# A nanobody against azurin

An arginine stood out on a helix of azurin, a bacterial copper protein, offering a positive charge beside a patch of methionine, leucine and phenylalanine side chains. This surface was the target for a 114-residue nanobody.

Target sequence: MFLAITKSASAQGSIQKVIIKSNDGMRFDLDEIKVQSGATIELTLVHTGKRTKEEMGHNFVLLQKEVEVRSFAMSVLDEKENGYIPESKEEIISFTKVIAGGESTTITFEAPPKGIYNFLCSVPGHFGLMKGKFIVE

Starting nanobody: QVQLQESGGGLVQAGGSLRLSCAASGSIIGKNLVGWYRQAPGKQREFVAISDGDLSNSAGSVKGRFTISRDNAKNTVYLQMNSLEPEDTAVYYCNVIAGRTQYWGQGTQVTVSA

Co-folded model of the target and the binder:
Amino acid sequence: MFLAITKSASAQGSIQKVIIKSNDGMRFDLDEIKVQSGATIELTLVHTGKRTKEEMGHNFVLLQKEVEVRSFAMSVLDEKENGYIPESKEEIISFTKVIAGGESTTITFEAPPKGIYNFLCSVPGHFGLMKGKFIVE
Amino acid sequence: QVQLQESGGGLVQAGGSLRLSCAASGSIIGKNLVGWYRQAPGKQREFVAISDGDLSNSAGSVKGRFTISRDNAKNTVYLQMNSLEPEDTAVYYCNVIAGRTQYWGQGTQVTVSA
Repeated sequence: MFLAITKSASAQGSIQKVIIKSNDGMRFDLDEIKVQSGATIELTLVHTGKRTKEEMGHNFVLLQKEVEVRSFAMSVLDEKENGYIPESKEEIISFTKVIAGGESTTITFEAPPKGIYNFLCSVPGHFGLMKGKFIVE
Repeated sequence: QVQLQESGGGLVQAGGSLRLSCAASGSIIGKNLVGWYRQAPGKQREFVAISDGDLSNSAGSVKGRFTISRDNAKNTVYLQMNSLEPEDTAVYYCNVIAGRTQYWGQGTQVTVSA
């Protein structure tokens, strides 16, 4: 009866829930997210607007350490059919699908190592306003 | 108050060219993110081209035909449109993001006849 009990998927003291909102104004409500190292992250993206996916769709993309927002965003402009996510996931920690106004979506992932990471909306042109820092401390 | 004004639209035959201009009333072009978008009749506004001063790219449907550029001395953004097709018919809007502020122009009509 050792570490196996403390490692159960139901050991919920390590789960950190994060809500980030997006809107028809092409904005996130947060430009900074702080989480604890070792946590399992349950992130919910909420679209508080009314516009369709084609008009003002948003996603949340968390990038690997050292990946710059603008270079990533510029590389996926033609990836509409893949939700503006490249086929290779080597630069991505986690991502959501693109959602329309009135929708929400939840992703679950392990907090990456301590450090500072970039996040964005990868829909073309949105990264100018829709970006921020994901801080694991 | 800073404003954007597009110009250079008009009627052109398929295969032709136009250059759109977007003049800012203040010094907001610089290295800020600038873009062109378009809205055809009965359709949603869509992305055309974007530039941050160092990198630029365009939508796949216009790649190789349309080029975004800027002239910071004139505080102006351009869209060079070549090999125009009837499907390019739309109102074209310029967009500038400076800091946390987004600016839109009023649009200029481009009509491409067969």

All structures and binding outcomes here were computational estimates, and none was measured. Residues are numbered sequentially along each chain, not by an antibody scheme.

At the start, the nanobody's CDR2 residues D52 and D54 formed salt bridges with target R70, while I50, L55 and N57 covered target M74 and L77. CDR1 reached target F127, and CDR3 met target R27, G128 and L129.

## CDR1 and the acidic part of CDR2

Round 1 made the changes L33V and Q102R, and ranked far below the starting design. In CDR1, L33 had rested against target F127, while Q102 in CDR3 had only grazed target M26. The variant could not be placed reliably, so neither the shorter side chain nor the added charge could be singled out.

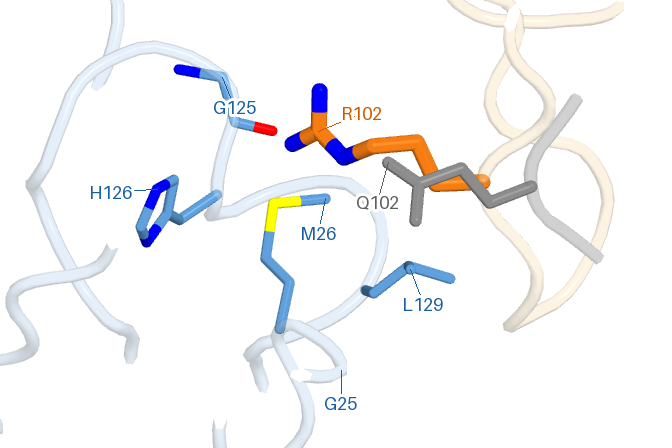
Q102R laid onto the earlier pose near target M26, H126 and L129, with the old side chain gray, the new one orange and target residues blue. The close-ups each come from a single predicted structure, whose polar contacts are dashed; the text follows the consensus of the predictions, so the two can differ.

Round 2 tried D54E and G99P, and the modelled interaction got much weaker. D54 had paired with target R70, and G99 in CDR3 had brushed target L129. No dependable pose emerged. Glutamate keeps the charge but carries it farther out, and proline restricts the backbone, so either might have disturbed the fit.

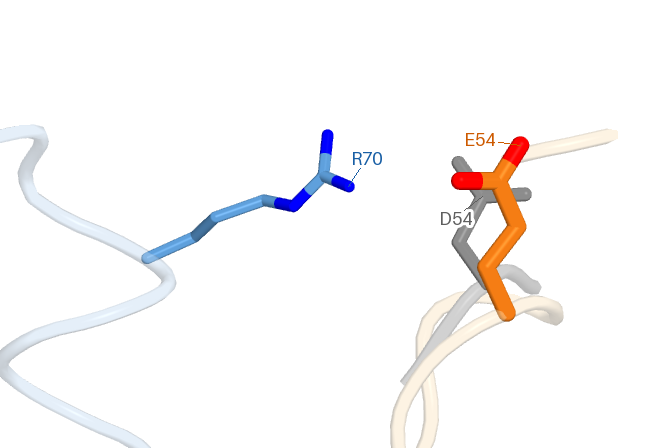
D54E laid onto the earlier pose beside target R70.

With L33D and A59G, round 3 scored far below the start. A charge replaced the leucine against target F127, and CDR2 lost a methyl group near target D78. The pose was uncertain, though aspartate would be a poor partner for the face of an aromatic ring.

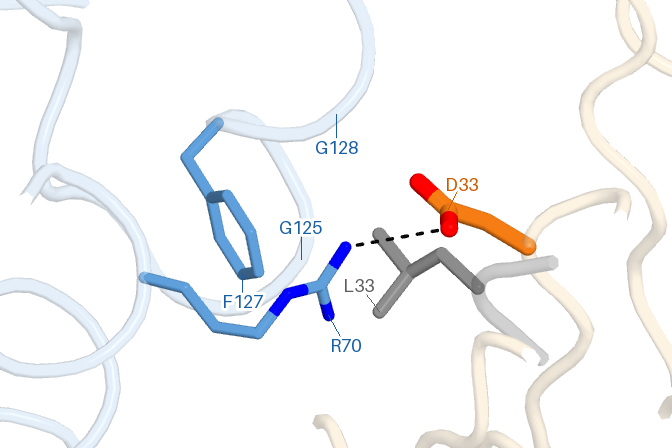
L33D near target R70, G125, F127 and G128.

Round 4 combined L33I, R100K and Q102A, and predicted affinity was lower. The original residues had touched target F127, R27 and, faintly, M26, respectively. Without a trustworthy pose, the contacts could not explain the drop. The starting design remained the best so far.

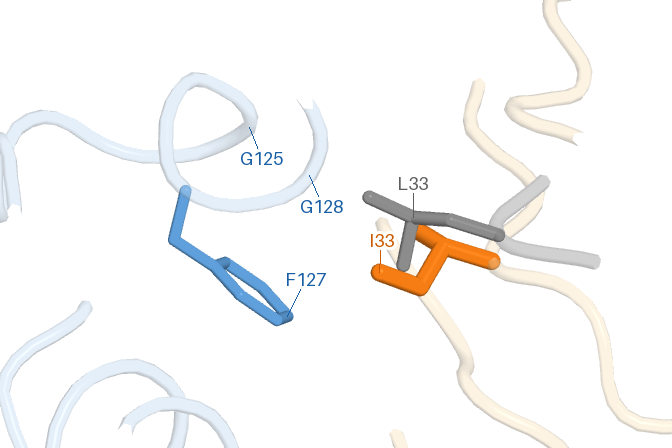
L33I beside target G125, F127 and G128.

## CDR3 and the hydrophobic patch

Round 5 introduced A98Y and T101Q in CDR3 and ranked higher. Neither original residue had made a steady target contact. Y98 still made none, and Q101 only skimmed target R27 and L129. The contacts did little to explain the gain, which may have come from the loop's own shape. Both changes were carried forward.

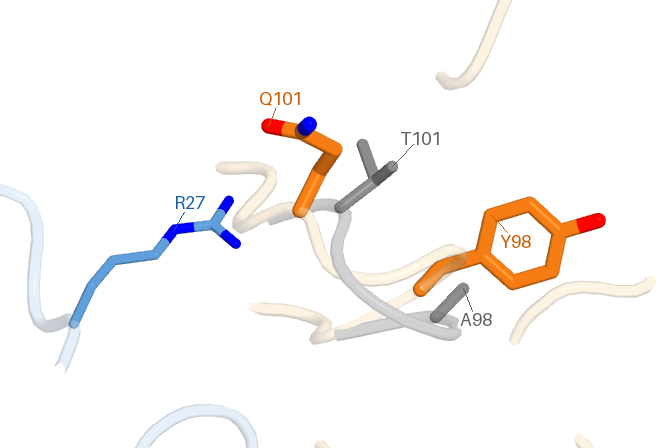
T101Q and A98Y, with target R27.

L55M, N57W and I97V followed in round 6, which scored far below the best design so far. L55 had lain against target M74, N57 had hydrogen-bonded to that residue's backbone and touched target L77, and I97 had met target L129. The new pose was unresolved. Tryptophan may have been too bulky beside the helix, but its effect was not isolated.

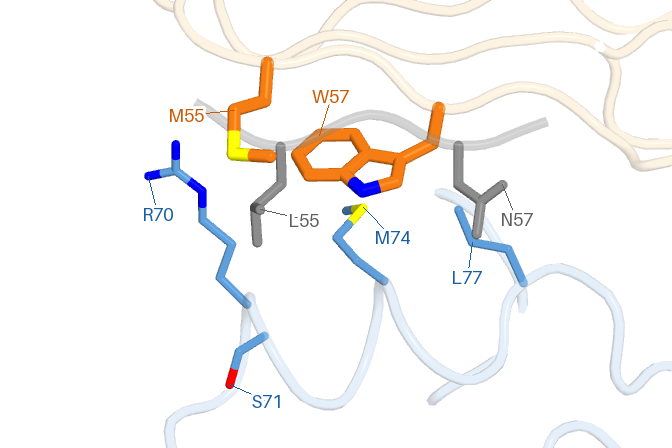
N57W and L55M near target R70, S71, M74 and L77.

Round 7 brought together L33I, N57G and R100K, and the modelled interaction got much stronger. I33 kept the contact with target F127 but not the one with G125. G57 gave up the hydrogen bond to target M74 and only grazed M74 and L77. K100 preserved a backbone hydrogen bond to target R27 without the close approach of like charges that arginine had brought. Elsewhere, nanobody I97 gained target M26, and framework E46 came near the similarly charged target E54.

Reduced repulsion at R27, or a more adaptable CDR2, might have helped. However, L33I and R100K had also appeared in round 4, so their value could have depended on the accompanying changes. All three were kept.

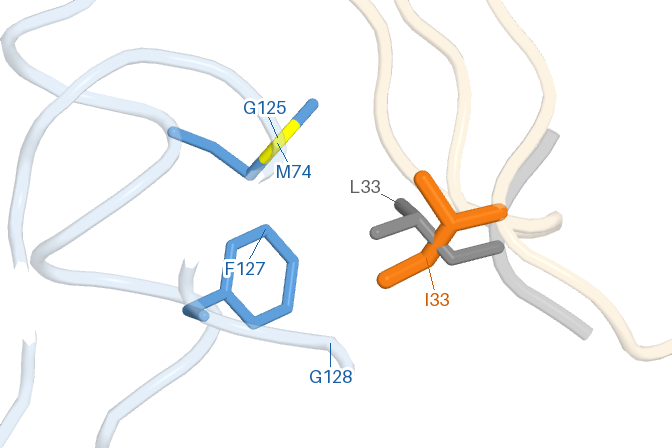
L33I with target M74, G125, F127 and G128.

## CDR2 along the target helix

Round 8 placed I50F, D52W and G57W in CDR2, and ranked far lower. I50 had nestled against target M74, L77 and G125, D52 had paired with target R70, and G57 had made only light contact. No reliable pose was found. Losing the acid and crowding the loop with aromatic rings were both plausible causes.

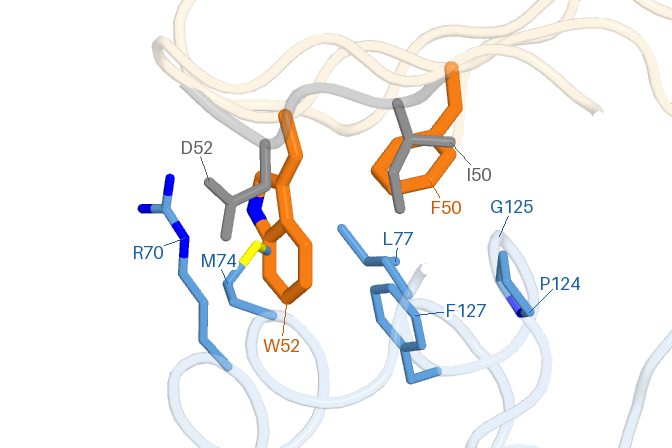
I50F and D52W among target R70, M74, L77, P124 and F127.

After L55I, G57R and Q102I in round 9, predicted affinity was much lower. L55 had leaned on target R70 and M74, whereas I55 scarcely reached R70. R57 settled against target L77, and I102 kept the contact with target M26. In the framework, G60 gained a backbone hydrogen bond to target D78, but K63 lost its salt bridge to that residue. The lost packing and charge pairing may have outweighed these gains.

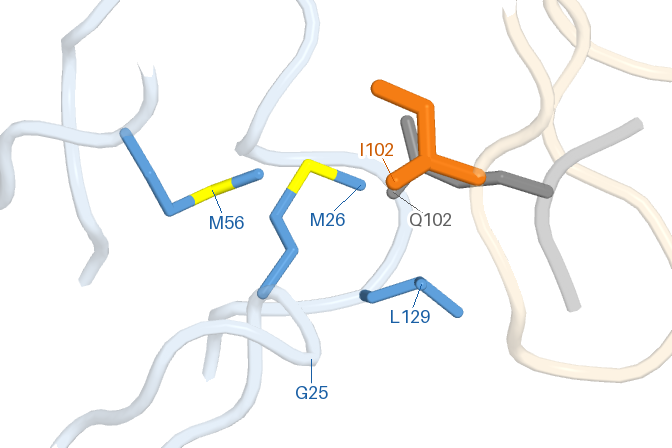
Q102I near target G25, M26, M56 and L129.

Round 10, with D54Y, S58I and Q102N, also scored far below the best design so far. Tyrosine replaced the salt bridge to target R70 with a glancing contact. I58, like the serine before it, hardly touched target L77 and D78. N102 traded packing against target M26 for a hydrogen bond to the target G25 backbone, while nanobody I97 shifted from M26 to G128. The missing salt bridge was a likely contributor.

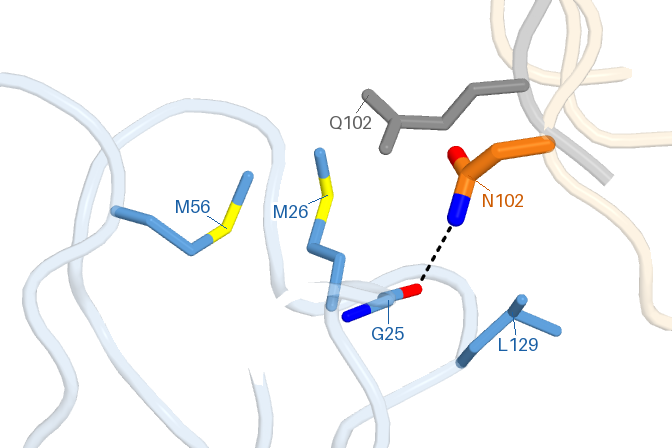
Q102N near target G25, M26, M56 and L129.

Round 11 paired I33V with D54S, and the modelled interaction got weaker. V33 still rested on target F127, and S54 held target R70 through a hydrogen bond instead of a salt bridge. Nanobody D52 and I97 added contacts with target M74 and G128, respectively. A neutral hydroxyl may have been only a partial substitute for the acid, though the smaller valine could also have mattered.

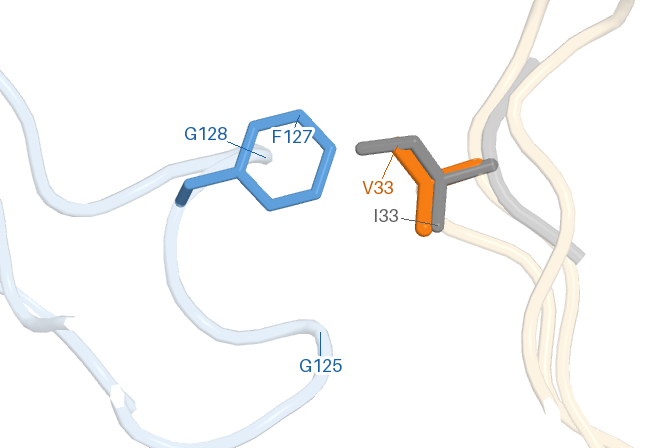
I33V beside target G125, F127 and G128.

I50L, D52S and G57P made up round 12, which ranked far lower. These changes reshaped the side chain against target M74 and L77, removed an acid facing target R70 and stiffened a flexible position. The model could not settle on a pose, leaving their separate effects unknown.

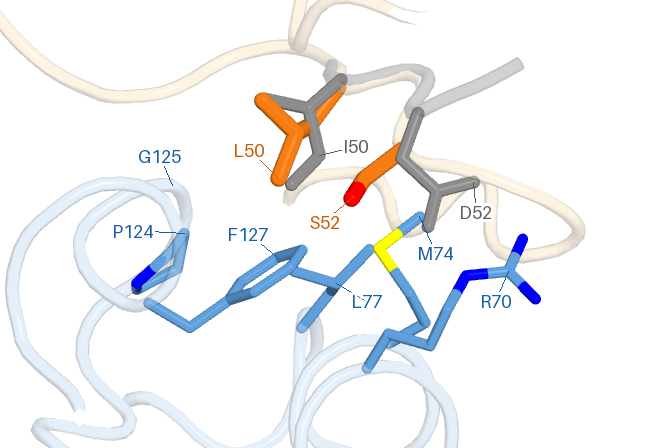
I50L and D52S laid onto the earlier pose near target R70, M74, L77 and F127.

Round 13 tested D54G, L55P and A59I, and predicted affinity fell sharply. G54 had no side chain to pair with target R70. P55 made a backbone hydrogen bond to R70 but lost leucine's packing against R70 and M74, and I59 stayed marginal near target L77 and D78. Nanobody I50 also lost target L77. New framework hydrogen bonds, from Q44 to target E55 and G60 to target D78, apparently did not compensate.

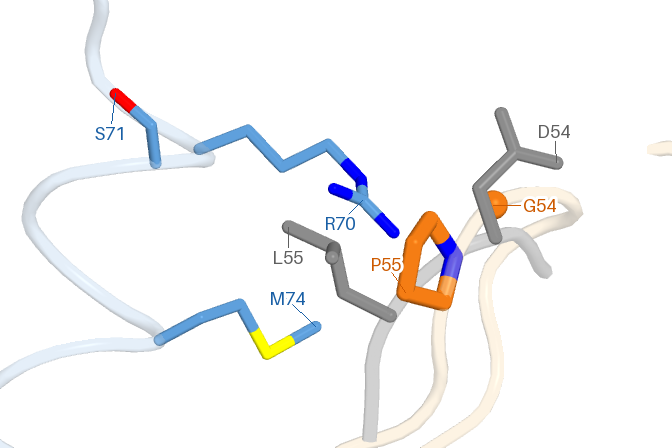
L55P and D54G beside target R70, S71 and M74.

For round 14, the changes were I50V, D54F and S56T, and the variant scored far below the best design so far. V50 retained target M74 and L77 but lost G125, F54 merely brushed target R70, and T56 remained at the fringe of M74. Nanobody Q44, L55 and I97 lost packing against target E54, R70 and M26, respectively. As with tyrosine, a ring at position 54 seemed a poor replacement for the charge. The round 7 design stayed in place.

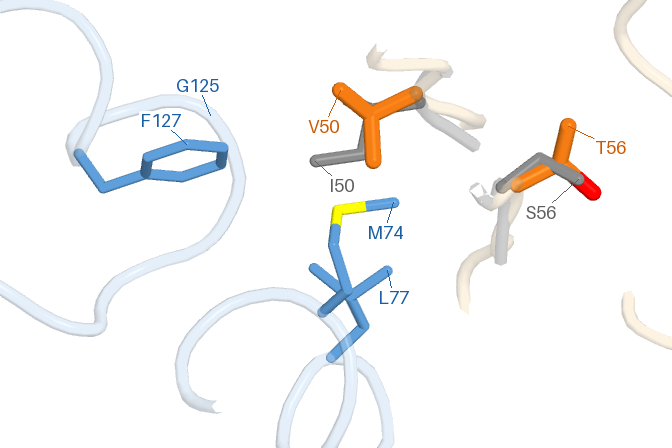
I50V and S56T near target M74, L77, G125 and F127.

## CDR3 beside target L129

Round 15 made G30S in CDR1 with I97L and G99E in CDR3, and ranked higher. Neither position 30 nor position 99 had a steady target contact before or after. L97 kept target L129 and exchanged M26 for G128. Meanwhile, nanobody D52 gained a backbone hydrogen bond to target R70 and contacts with M74 and F127. This suggested a closer seating of CDR2, although no single change could take the credit. All three were retained.

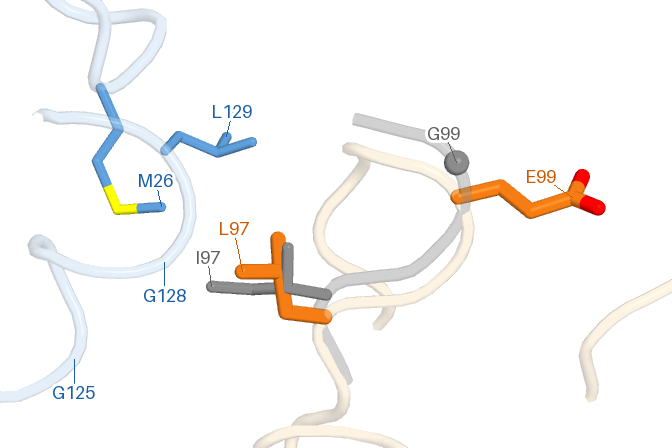
I97L and G99E near target M26, G125, G128 and L129.

## What the target wants from a binder

The round 15 design was the best overall, ranking far above the start with a confidently predicted interface. It carried G30S, L33I, N57G, I97L, A98Y, G99E, R100K and T101Q.

Final nanobody: QVQLQESGGGLVQAGGSLRLSCAASGSIISKNIVGWYRQAPGKQREFVAISDGDLSGSAGSVKGRFTISRDNAKNTVYLQMNSLEPEDTAVYYCNVLYEKQQYWGQGTQVTVSA

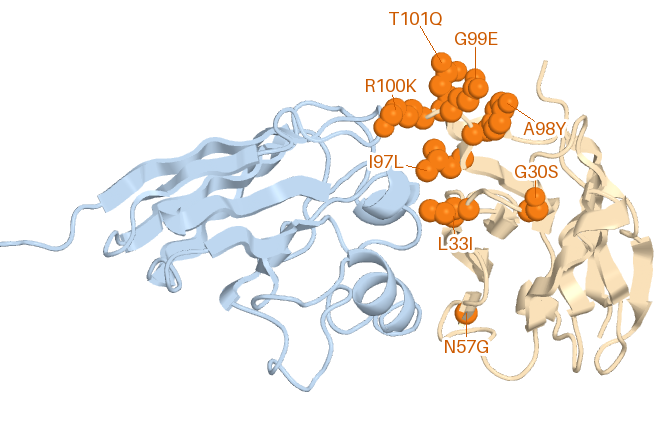
The final complex, with the target pale blue, the nanobody pale orange and side chains that differ from the start as orange spheres.

The predictions favored aspartates at nanobody positions 52 and 54, facing target R70. Every variant replacing either ranked lower, even with glutamate at 54, though always alongside other changes.

They also favored medium-sized aliphatic side chains on the hydrophobic patch: I33 against target F127, I50 against M74 and L77, L55 against R70 and M74, and L97 against G128 and L129. Framework F47 added an aromatic ring against target L77 and P124. Around the rim, nanobody Q44 hydrogen-bonded to target T52, K63 paired with D78, K100 bonded through its backbone to R27, and Q102 lay against M26.

On this evidence, the predictions favored keeping position 57 small and flexible, and avoiding aromatic bulk or proline in the contacting part of CDR2, a charge at position 33, and any loss of the acids facing target R70.